Designing a minibinder for GrpE

A proline in a loop of our target, the nucleotide exchange factor GrpE, is the landmark of this site: aromatic side chains from a two-helix, 68-residue minibinder gather around it. Every structure and every change in binding described here comes from computation, with nothing measured.

Target sequence: MSGTEQGGTASDHAVETTLETTIADELLDQALAERRALVQLCLYALDRARSAGVVERLEEGLAAIGVTAVRPDGERFDPSRHEAGGTVPTPDASLDGVVAETEVVGFADRGRTLRAPIVTVYTAR

Starting binder: SVREFYEEFYRKYMGYLRRQAELSEKLKRLPEGEREEFRKKLEEFIREGRKYFRAGQKEYLELARRAQ

Backbone model:
């Protein structure tokens, strides 16, 4: 078993580099998975927080790692990025299709949607 | 095109939301004996609509990704 791996020096370096790259990739994948899991726990806690201060702290911490809140109040409803949970009627035609309220805050991770916000949308009469 | 898909998707989504609002108002005006059955059908309509529009959102995002 001992000392039988005397292949060419270039072959030994190629194998060693492949192993180091594979291990690094696995460690990165694990770290990214753990980060995603912790982010999901933070979102769970945020959704159930009873204090505005706790919500603010969670959002600040998430933003520091690139996970930003999405509250499109007043923007046009964009079904590519938002989910609508309901409507509210308005006599003002200029508000038709505008987000009236964010019911559940959305989040994006460095520009990639983690969850769309759930919004209420104005509908004109 | 990606733009045409988006415009049609938006139109369908807004139509669905307006229909949901109409049905919710109709529920309020129904005699009490008819409300429970109507409520169950409305809940199913909303549940199916959510599935449909979530699937449509995924489809749009895939089309948009390919166009980049």

That proline is Pro79, and its neighbours are Tyr6, Phe9, Tyr10 and Tyr13 of the binder's first helix. Farther along, this helix reaches target Val121 and Asp96, while the second helix meets target Ser80 and Glu83. Throughout, residues numbered above 68 are the target's and the rest are the binder's. Each candidate is made from the working design, the best so far, and replaces it only if predicted to be better.

1. What happens when K12E and R19E reverse two charges on the first helix? Result: The pair is expected to enhance affinity. Neither position has a lasting contact with the target before or after, so direct contacts do not explain the gain. Both glutamates enter the working design.

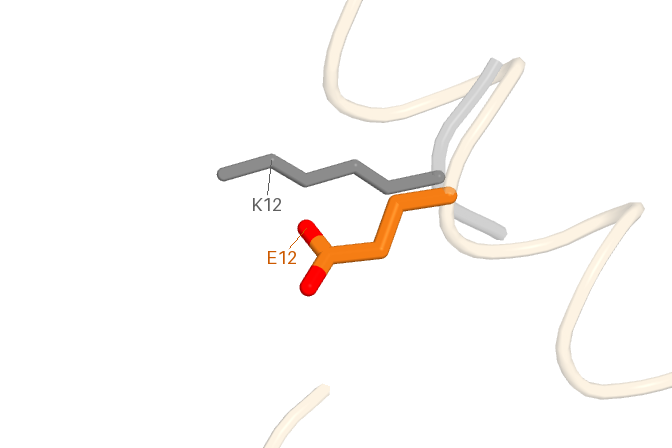
K12E is shown with the old side chain in gray and the new in orange; target residues, blue in close-ups, are too distant to appear here. Throughout, dashed lines are the polar contacts of just the one model drawn; the text counts only contacts that most of the models share.

2. How does the first helix take Y10F, Y13D, M14F and R18Y? Result: Affinity is expected to be greatly reduced, and the candidate cannot be reliably placed on GrpE. In the working design, both tyrosines lie against target Phe77 and Pro79, Met14 meets Val121, and Arg18 forms a salt bridge with Asp96. Putting aspartate on a nonpolar patch and removing that bridge are plausible costs, though neither is isolated.

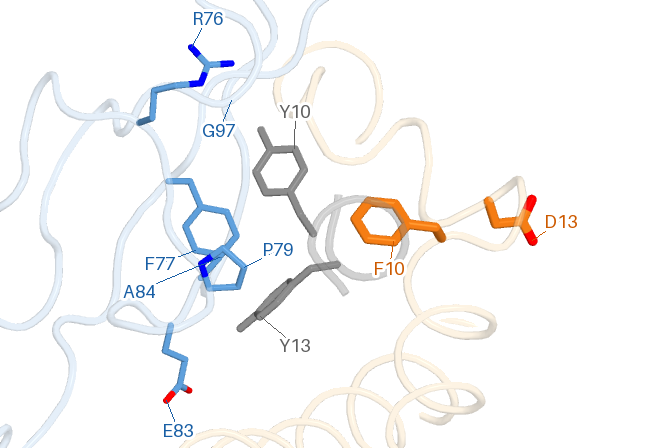
Y10F and Y13D are overlaid on the earlier pose near target Phe77, Pro79 and Ala84.

3. What about Q20M and A21R, farther along the same helix? Result: Together they are expected to reduce affinity sharply. Gln20 only grazes target Gly85 and Gly86, and Ala21 just reaches Thr87. Such light contacts do not account for the loss, and there is no dependable model of where the new side chains go.

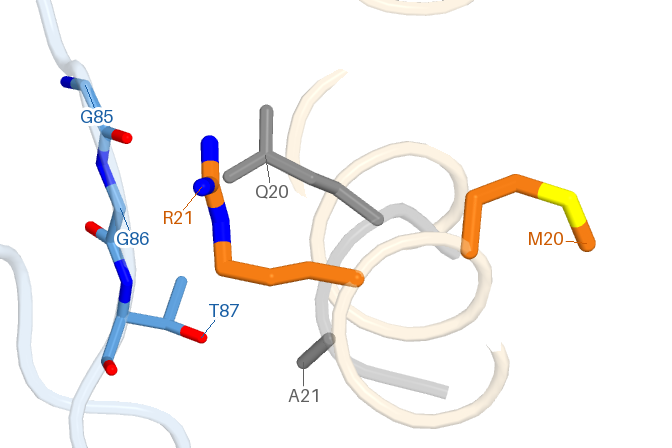
Q20M and A21R are superimposed on the earlier pose beside target Gly85, Gly86 and Thr87.

4. Suppose each helix receives a polar substitution, L17H and Y60Q: what follows? Result: A large reduction in affinity is expected, with the binding geometry left uncertain. Leu17 sits among target Ala84, Thr87 and Val121, while Tyr60 rests on Ser80. Histidine may suit leucine's largely nonpolar surroundings poorly, but losing the tyrosine ring could matter too.

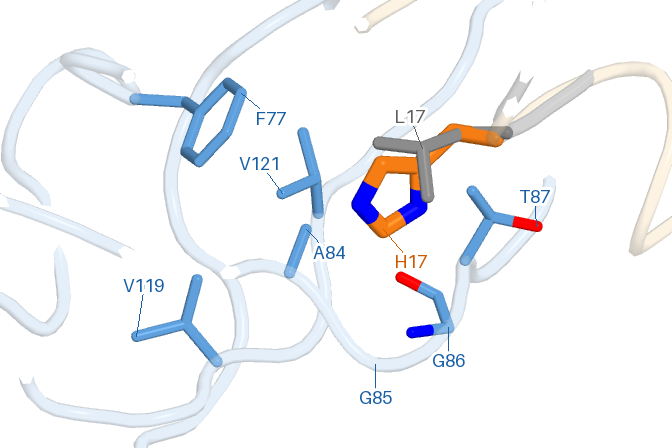
L17H is set into the earlier pose among target Ala84, Thr87 and Val121.

5. Where do Y6Q, Y13L, M14T and R50H take us? Result: They are expected to reduce affinity substantially, and no trustworthy complex emerges. Beforehand, Tyr6 hydrogen-bonds to target Asp78 and Tyr13 to the backbone of Ala84, Met14 touches Val121, and Arg50 pairs with Glu83. Leucine has no hydroxyl, threonine has less reach and histidine is mostly uncharged, so several interactions may suffer at once.

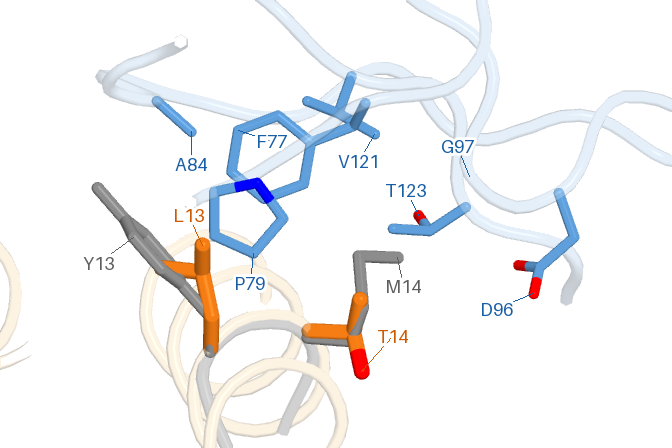
Y13L and M14T appear on the earlier pose with target Phe77, Pro79, Ala84 and Val121.

6. What would you predict for Q20M with Y60F? Result: This pair is expected to reduce affinity greatly, leaving the binder's position unresolved. Gln20 brushes target Gly85 and Gly86, and Tyr60 leans on Ser80. Phenylalanine keeps the ring, and the deleted hydroxyl has no identified hydrogen bond to the target, so the contacts offer no clear explanation.

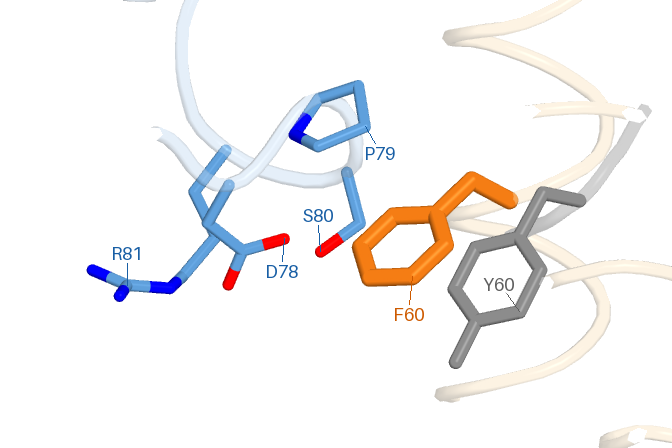
Y60F is overlaid on the earlier pose beside target Asp78 through Arg81.

7. How do R18K and R54W, replacing an arginine on each helix, affect the design? Result: Much reduced affinity is expected, and the model settles on no convincing arrangement. Arg18 pairs with target Asp96 and lies against Thr123, while Arg54 pairs with Glu83. Lysine keeps the charge with a shorter reach, whereas tryptophan removes it, which suggests a poorer match to these acidic residues.

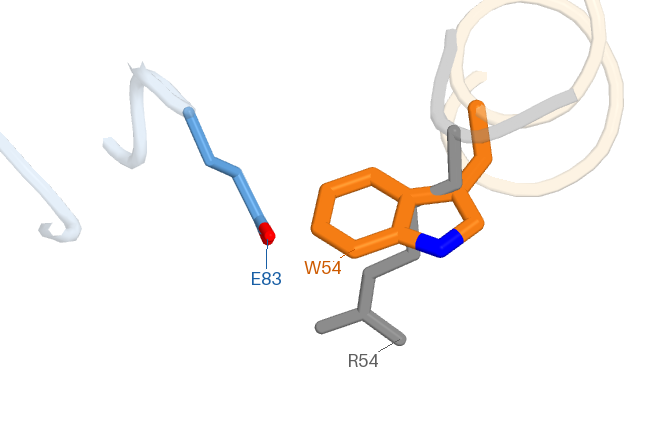
R54W is placed on the earlier pose next to target Glu83.

8. What comes of combining Q20M, A21Q, G56M and Q57R? Result: The combination is expected to reduce affinity steeply. Of the original residues, Gln57 is the most engaged, hydrogen-bonding to the backbone of target Pro79 and His82 and resting on Ser80. The others touch lightly or make no steady contact. With no reliable structure for the candidate, the cause remains open.

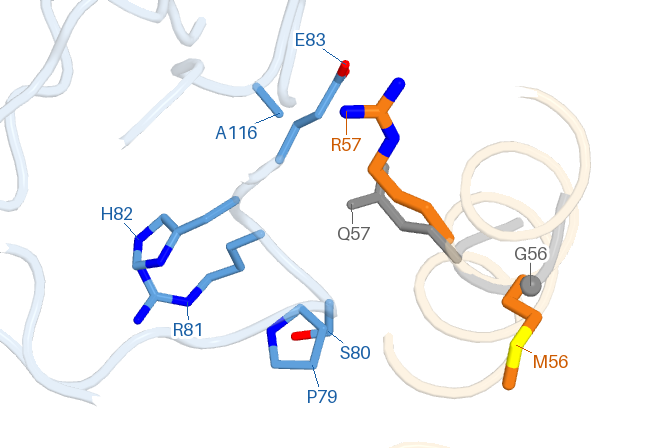
Q57R and G56M are superimposed on the earlier pose near target Pro79, Ser80 and His82.

9. And if Q57R comes with G15A, Q20I and P31S? Result: Here too, affinity is expected to be far lower, and the new contacts cannot be read. Gly15 and the loop residue Pro31 have no steady partner on GrpE, and Gln20 only skims it. A change in the binder's own shape could contribute, as could the exchange at Gln57, but this candidate cannot separate them.

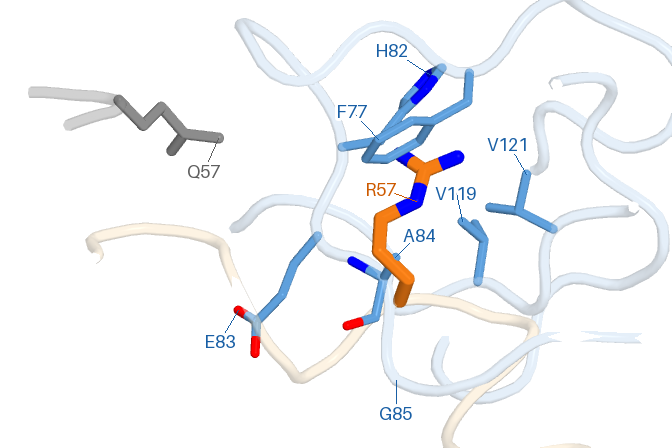
Q57R is shown on the earlier pose with target His82, Glu83 and Ala84.

10. Which way do F9L, A21T, R54K and Q57W move the prediction? Result: They are expected to reduce affinity severely, with no credible placement on the target. Phe9 and Gln57 both engage target Pro79, Arg54 pairs with Glu83, and Ala21 grazes Thr87. Removing one ring near the proline and adding a bulkier one might disturb the fit around this loop.

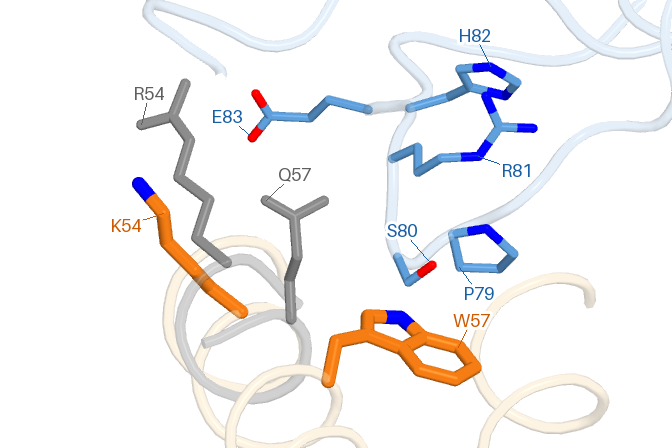
Q57W and R54K are drawn with target Pro79 through Glu83.

11. What do we make of Y6F, Q20M, R50I and R54N together? Result: A major reduction in affinity is expected, and the complex is too uncertain to inspect. Arg50 and Arg54 both form salt bridges with target Glu83, which their neutral replacements cannot do. Phenylalanine also lacks the hydroxyl that Tyr6 can offer Asp78. Leaving these acids without partners is a likely cost.

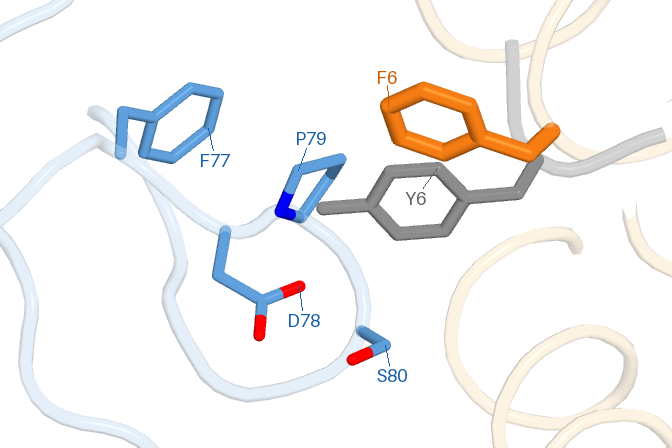
Y6F is set into the earlier pose beside target Phe77, Asp78, Pro79 and Ser80.

12. How does a candidate with L17A, R18L, Q20M and L61N fare? Result: Its substitutions are expected to reduce affinity by a wide margin, and its orientation is unclear. Alanine probably cannot fill Leu17's space against target Ala84, Thr87 and Val121, and leucine cannot replace Arg18's salt bridge to Asp96. Gln20 and Leu61 have only glancing contacts to lose.

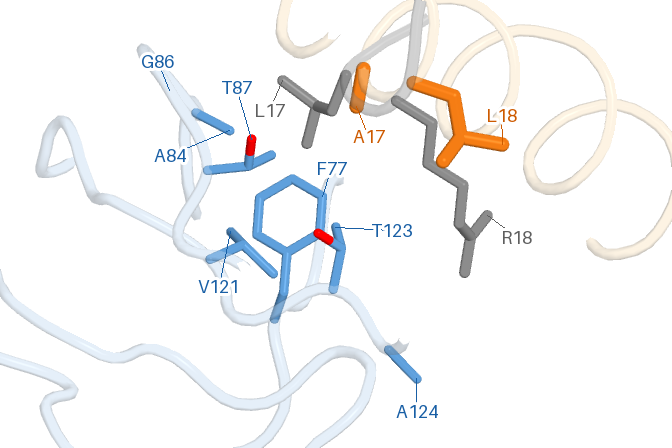
L17A and R18L are overlaid on the earlier pose near target Ala84, Thr87, Val121 and Thr123.

13. What if R50G and Q57T shorten two residues on the second helix? Result: The change is expected to reduce affinity greatly. Gly50 loses the salt bridge to target Glu83. Thr57 still meets Ser80 and hydrogen-bonds to the backbone of Pro79, but the bond to His82 is gone. Either loss may matter, as may glycine's tendency to loosen a helix.

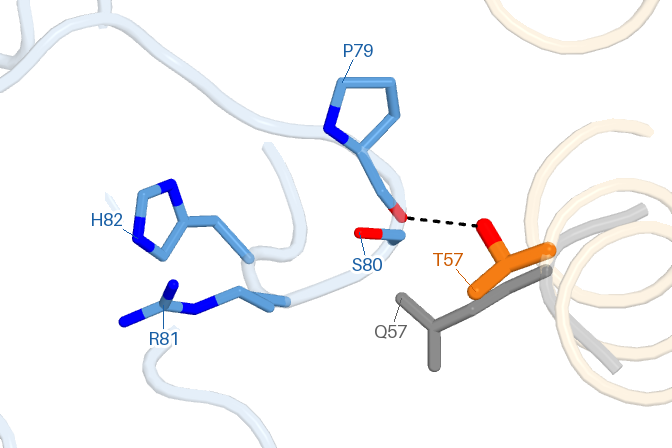
Q57T is shown beside target Pro79, Ser80, Arg81 and His82.

14. What is the effect of L17T, Q57E, Y60R and L61D? Result: Sharply reduced affinity is expected, without a well-defined complex. Threonine offers less nonpolar surface than Leu17 presents to target Ala84 and Val121. The other substitutions put charges where neutral residues meet Ser80, and the new acids may be unwelcome at a loop that already carries Asp78 and Glu83.

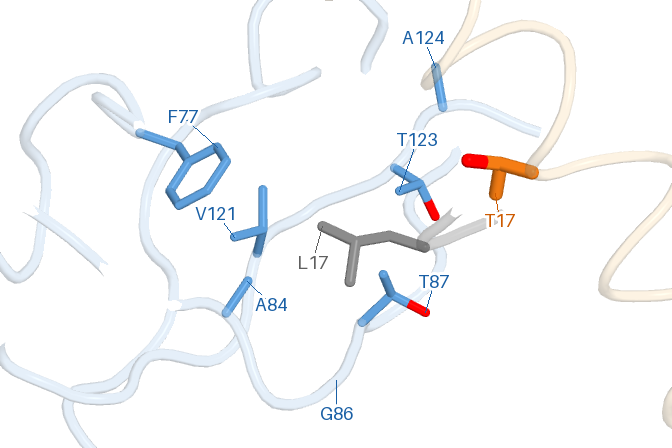
L17T is superimposed on the earlier pose among target Ala84, Thr87 and Val121.

15. How about A21R, K28E, I46K and Q57R? Result: This set is expected to enhance affinity, and all of it joins the working design. Arg21 extends alanine's light touch on target Thr87 to Pro89 and Arg125. Arg57 stays against Ser80 but gives up glutamine's backbone hydrogen bonds, and positions 28 and 46 make no steady contact before or after. Elsewhere, Met14 gains Phe77, while Leu17 loses Val121 and Arg18 loses Thr123. These mixed changes do not readily explain the gain. Since A21R and Q57R also occur in rejected candidates, their context seems to matter.

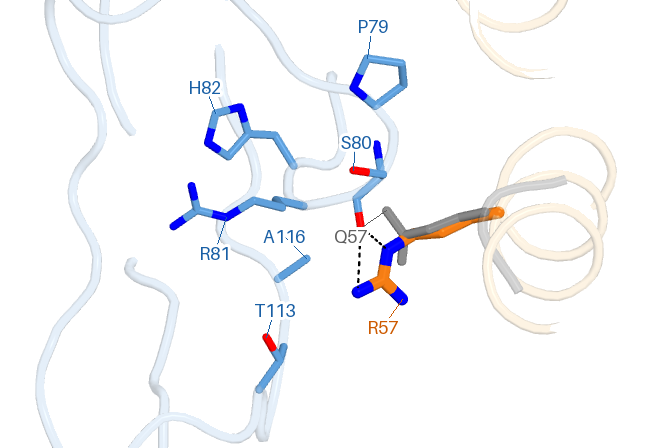
Q57R is drawn with target Pro79 through His82, Thr113 and Ala116.

16. What follows from R57P and L61Y on the second helix? Result: Affinity is expected to be heavily reduced. Pro57 lies against target Pro79 as well as Ser80, and Arg54 gains packing against Glu83. However, Tyr61 loses leucine's faint contact with Ser80, and Tyr6 and Tyr60 also come away from that serine. Proline lacks the backbone hydrogen that a helix needs, so local distortion is a reasonable inference.

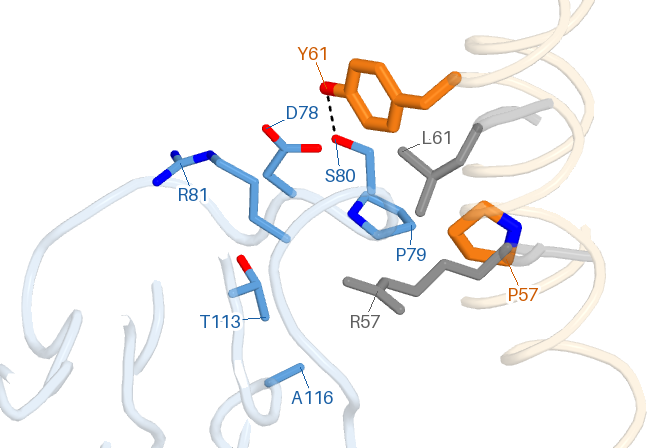
R57P and L61Y appear near target Asp78, Pro79, Ser80 and Arg81.

17. Where does exchanging two tyrosines, Y6F and Y13E, leave us? Result: The exchange is expected to reduce affinity drastically, and no dependable binding mode is found. Phe6 cannot keep tyrosine's side-chain hydrogen bond to target Asp78. Glu13 puts a charge where a ring covers Phe77, Pro79 and Ala84. Both are plausible costs, consistent with the earlier replacements at these positions.

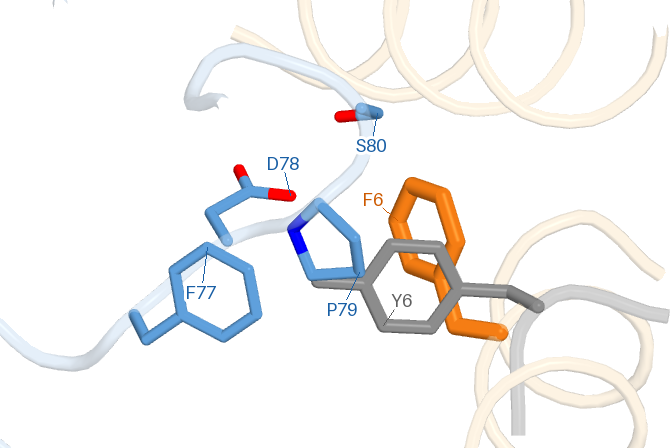
Y6F is overlaid on the earlier pose next to target Phe77 through Ser80.

18. What happens when Q20M is paired with G56R? Result: Enhanced affinity is expected, and both substitutions are kept. Met20 settles against target Gly85, which glutamine only brushed, while position 56 still has no steady partner. Met14 trades Phe77 for Gly97, Leu17 trades Thr87 for Val121, Arg18 regains Thr123, and Tyr6 leaves Ser80. Flexible methionine may suit the open backbone of a glycine, but every earlier candidate with Q20M is predicted to bind far more weakly, so any benefit appears to depend on the surrounding sequence.

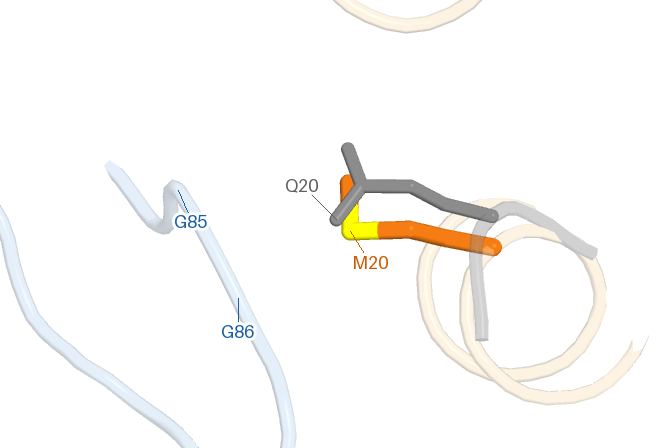
Q20M is shown beside target Gly85 and Gly86.

The best design overall is candidate 18, which carries K12E, R19E, Q20M, A21R, K28E, I46K, G56R and Q57R. Together they are expected to enhance affinity greatly over the starting binder, and the interface is predicted with confidence.

Final binder: SVREFYEEFYREYMGYLREMRELSEKLERLPEGEREEFRKKLEEFKREGRKYFRARRKEYLELARRAQ

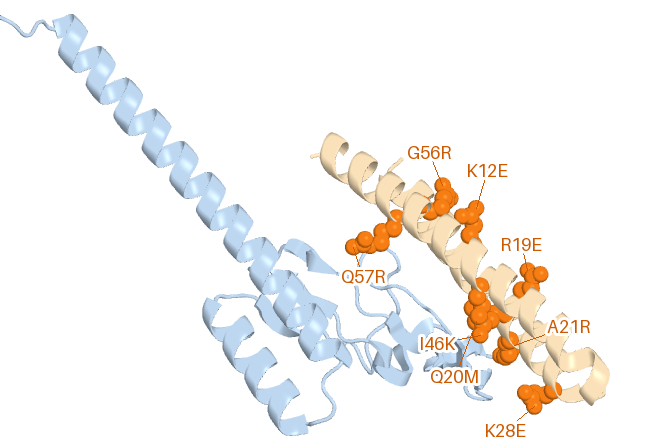
The whole final complex shows the target in pale blue and the binder in pale orange, with side chains that differ from the start as orange spheres.

So what does GrpE want from a binder? The predictions favor an aromatic cluster around target Pro79, made of Tyr6, Phe9, Tyr10 and Tyr13, with Tyr6 hydrogen-bonding to Asp78 and Tyr13 to the backbone of Ala84. They favor nonpolar Met14 and Leu17 against Val121, and arginines at 18 and 54 opposite Asp96 and Glu83. Toward the edges, the final model places Arg57 and Tyr60 on Ser80 and Met20 on Gly85. Arg21 now lies along Thr87 and Pro89, hydrogen-bonding to Thr123 and the backbone of Arg125.

The predictions disfavor candidates that put acids at position 13, small or polar residues at 17, neutral residues opposite the target's acids, or proline at 57. Because substitutions always come in groups, these are patterns rather than verdicts on single residues. The favored approach keeps the aromatic and nonpolar centre intact and varies the rim and noncontacting positions, judging each substitution together with those that accompany it.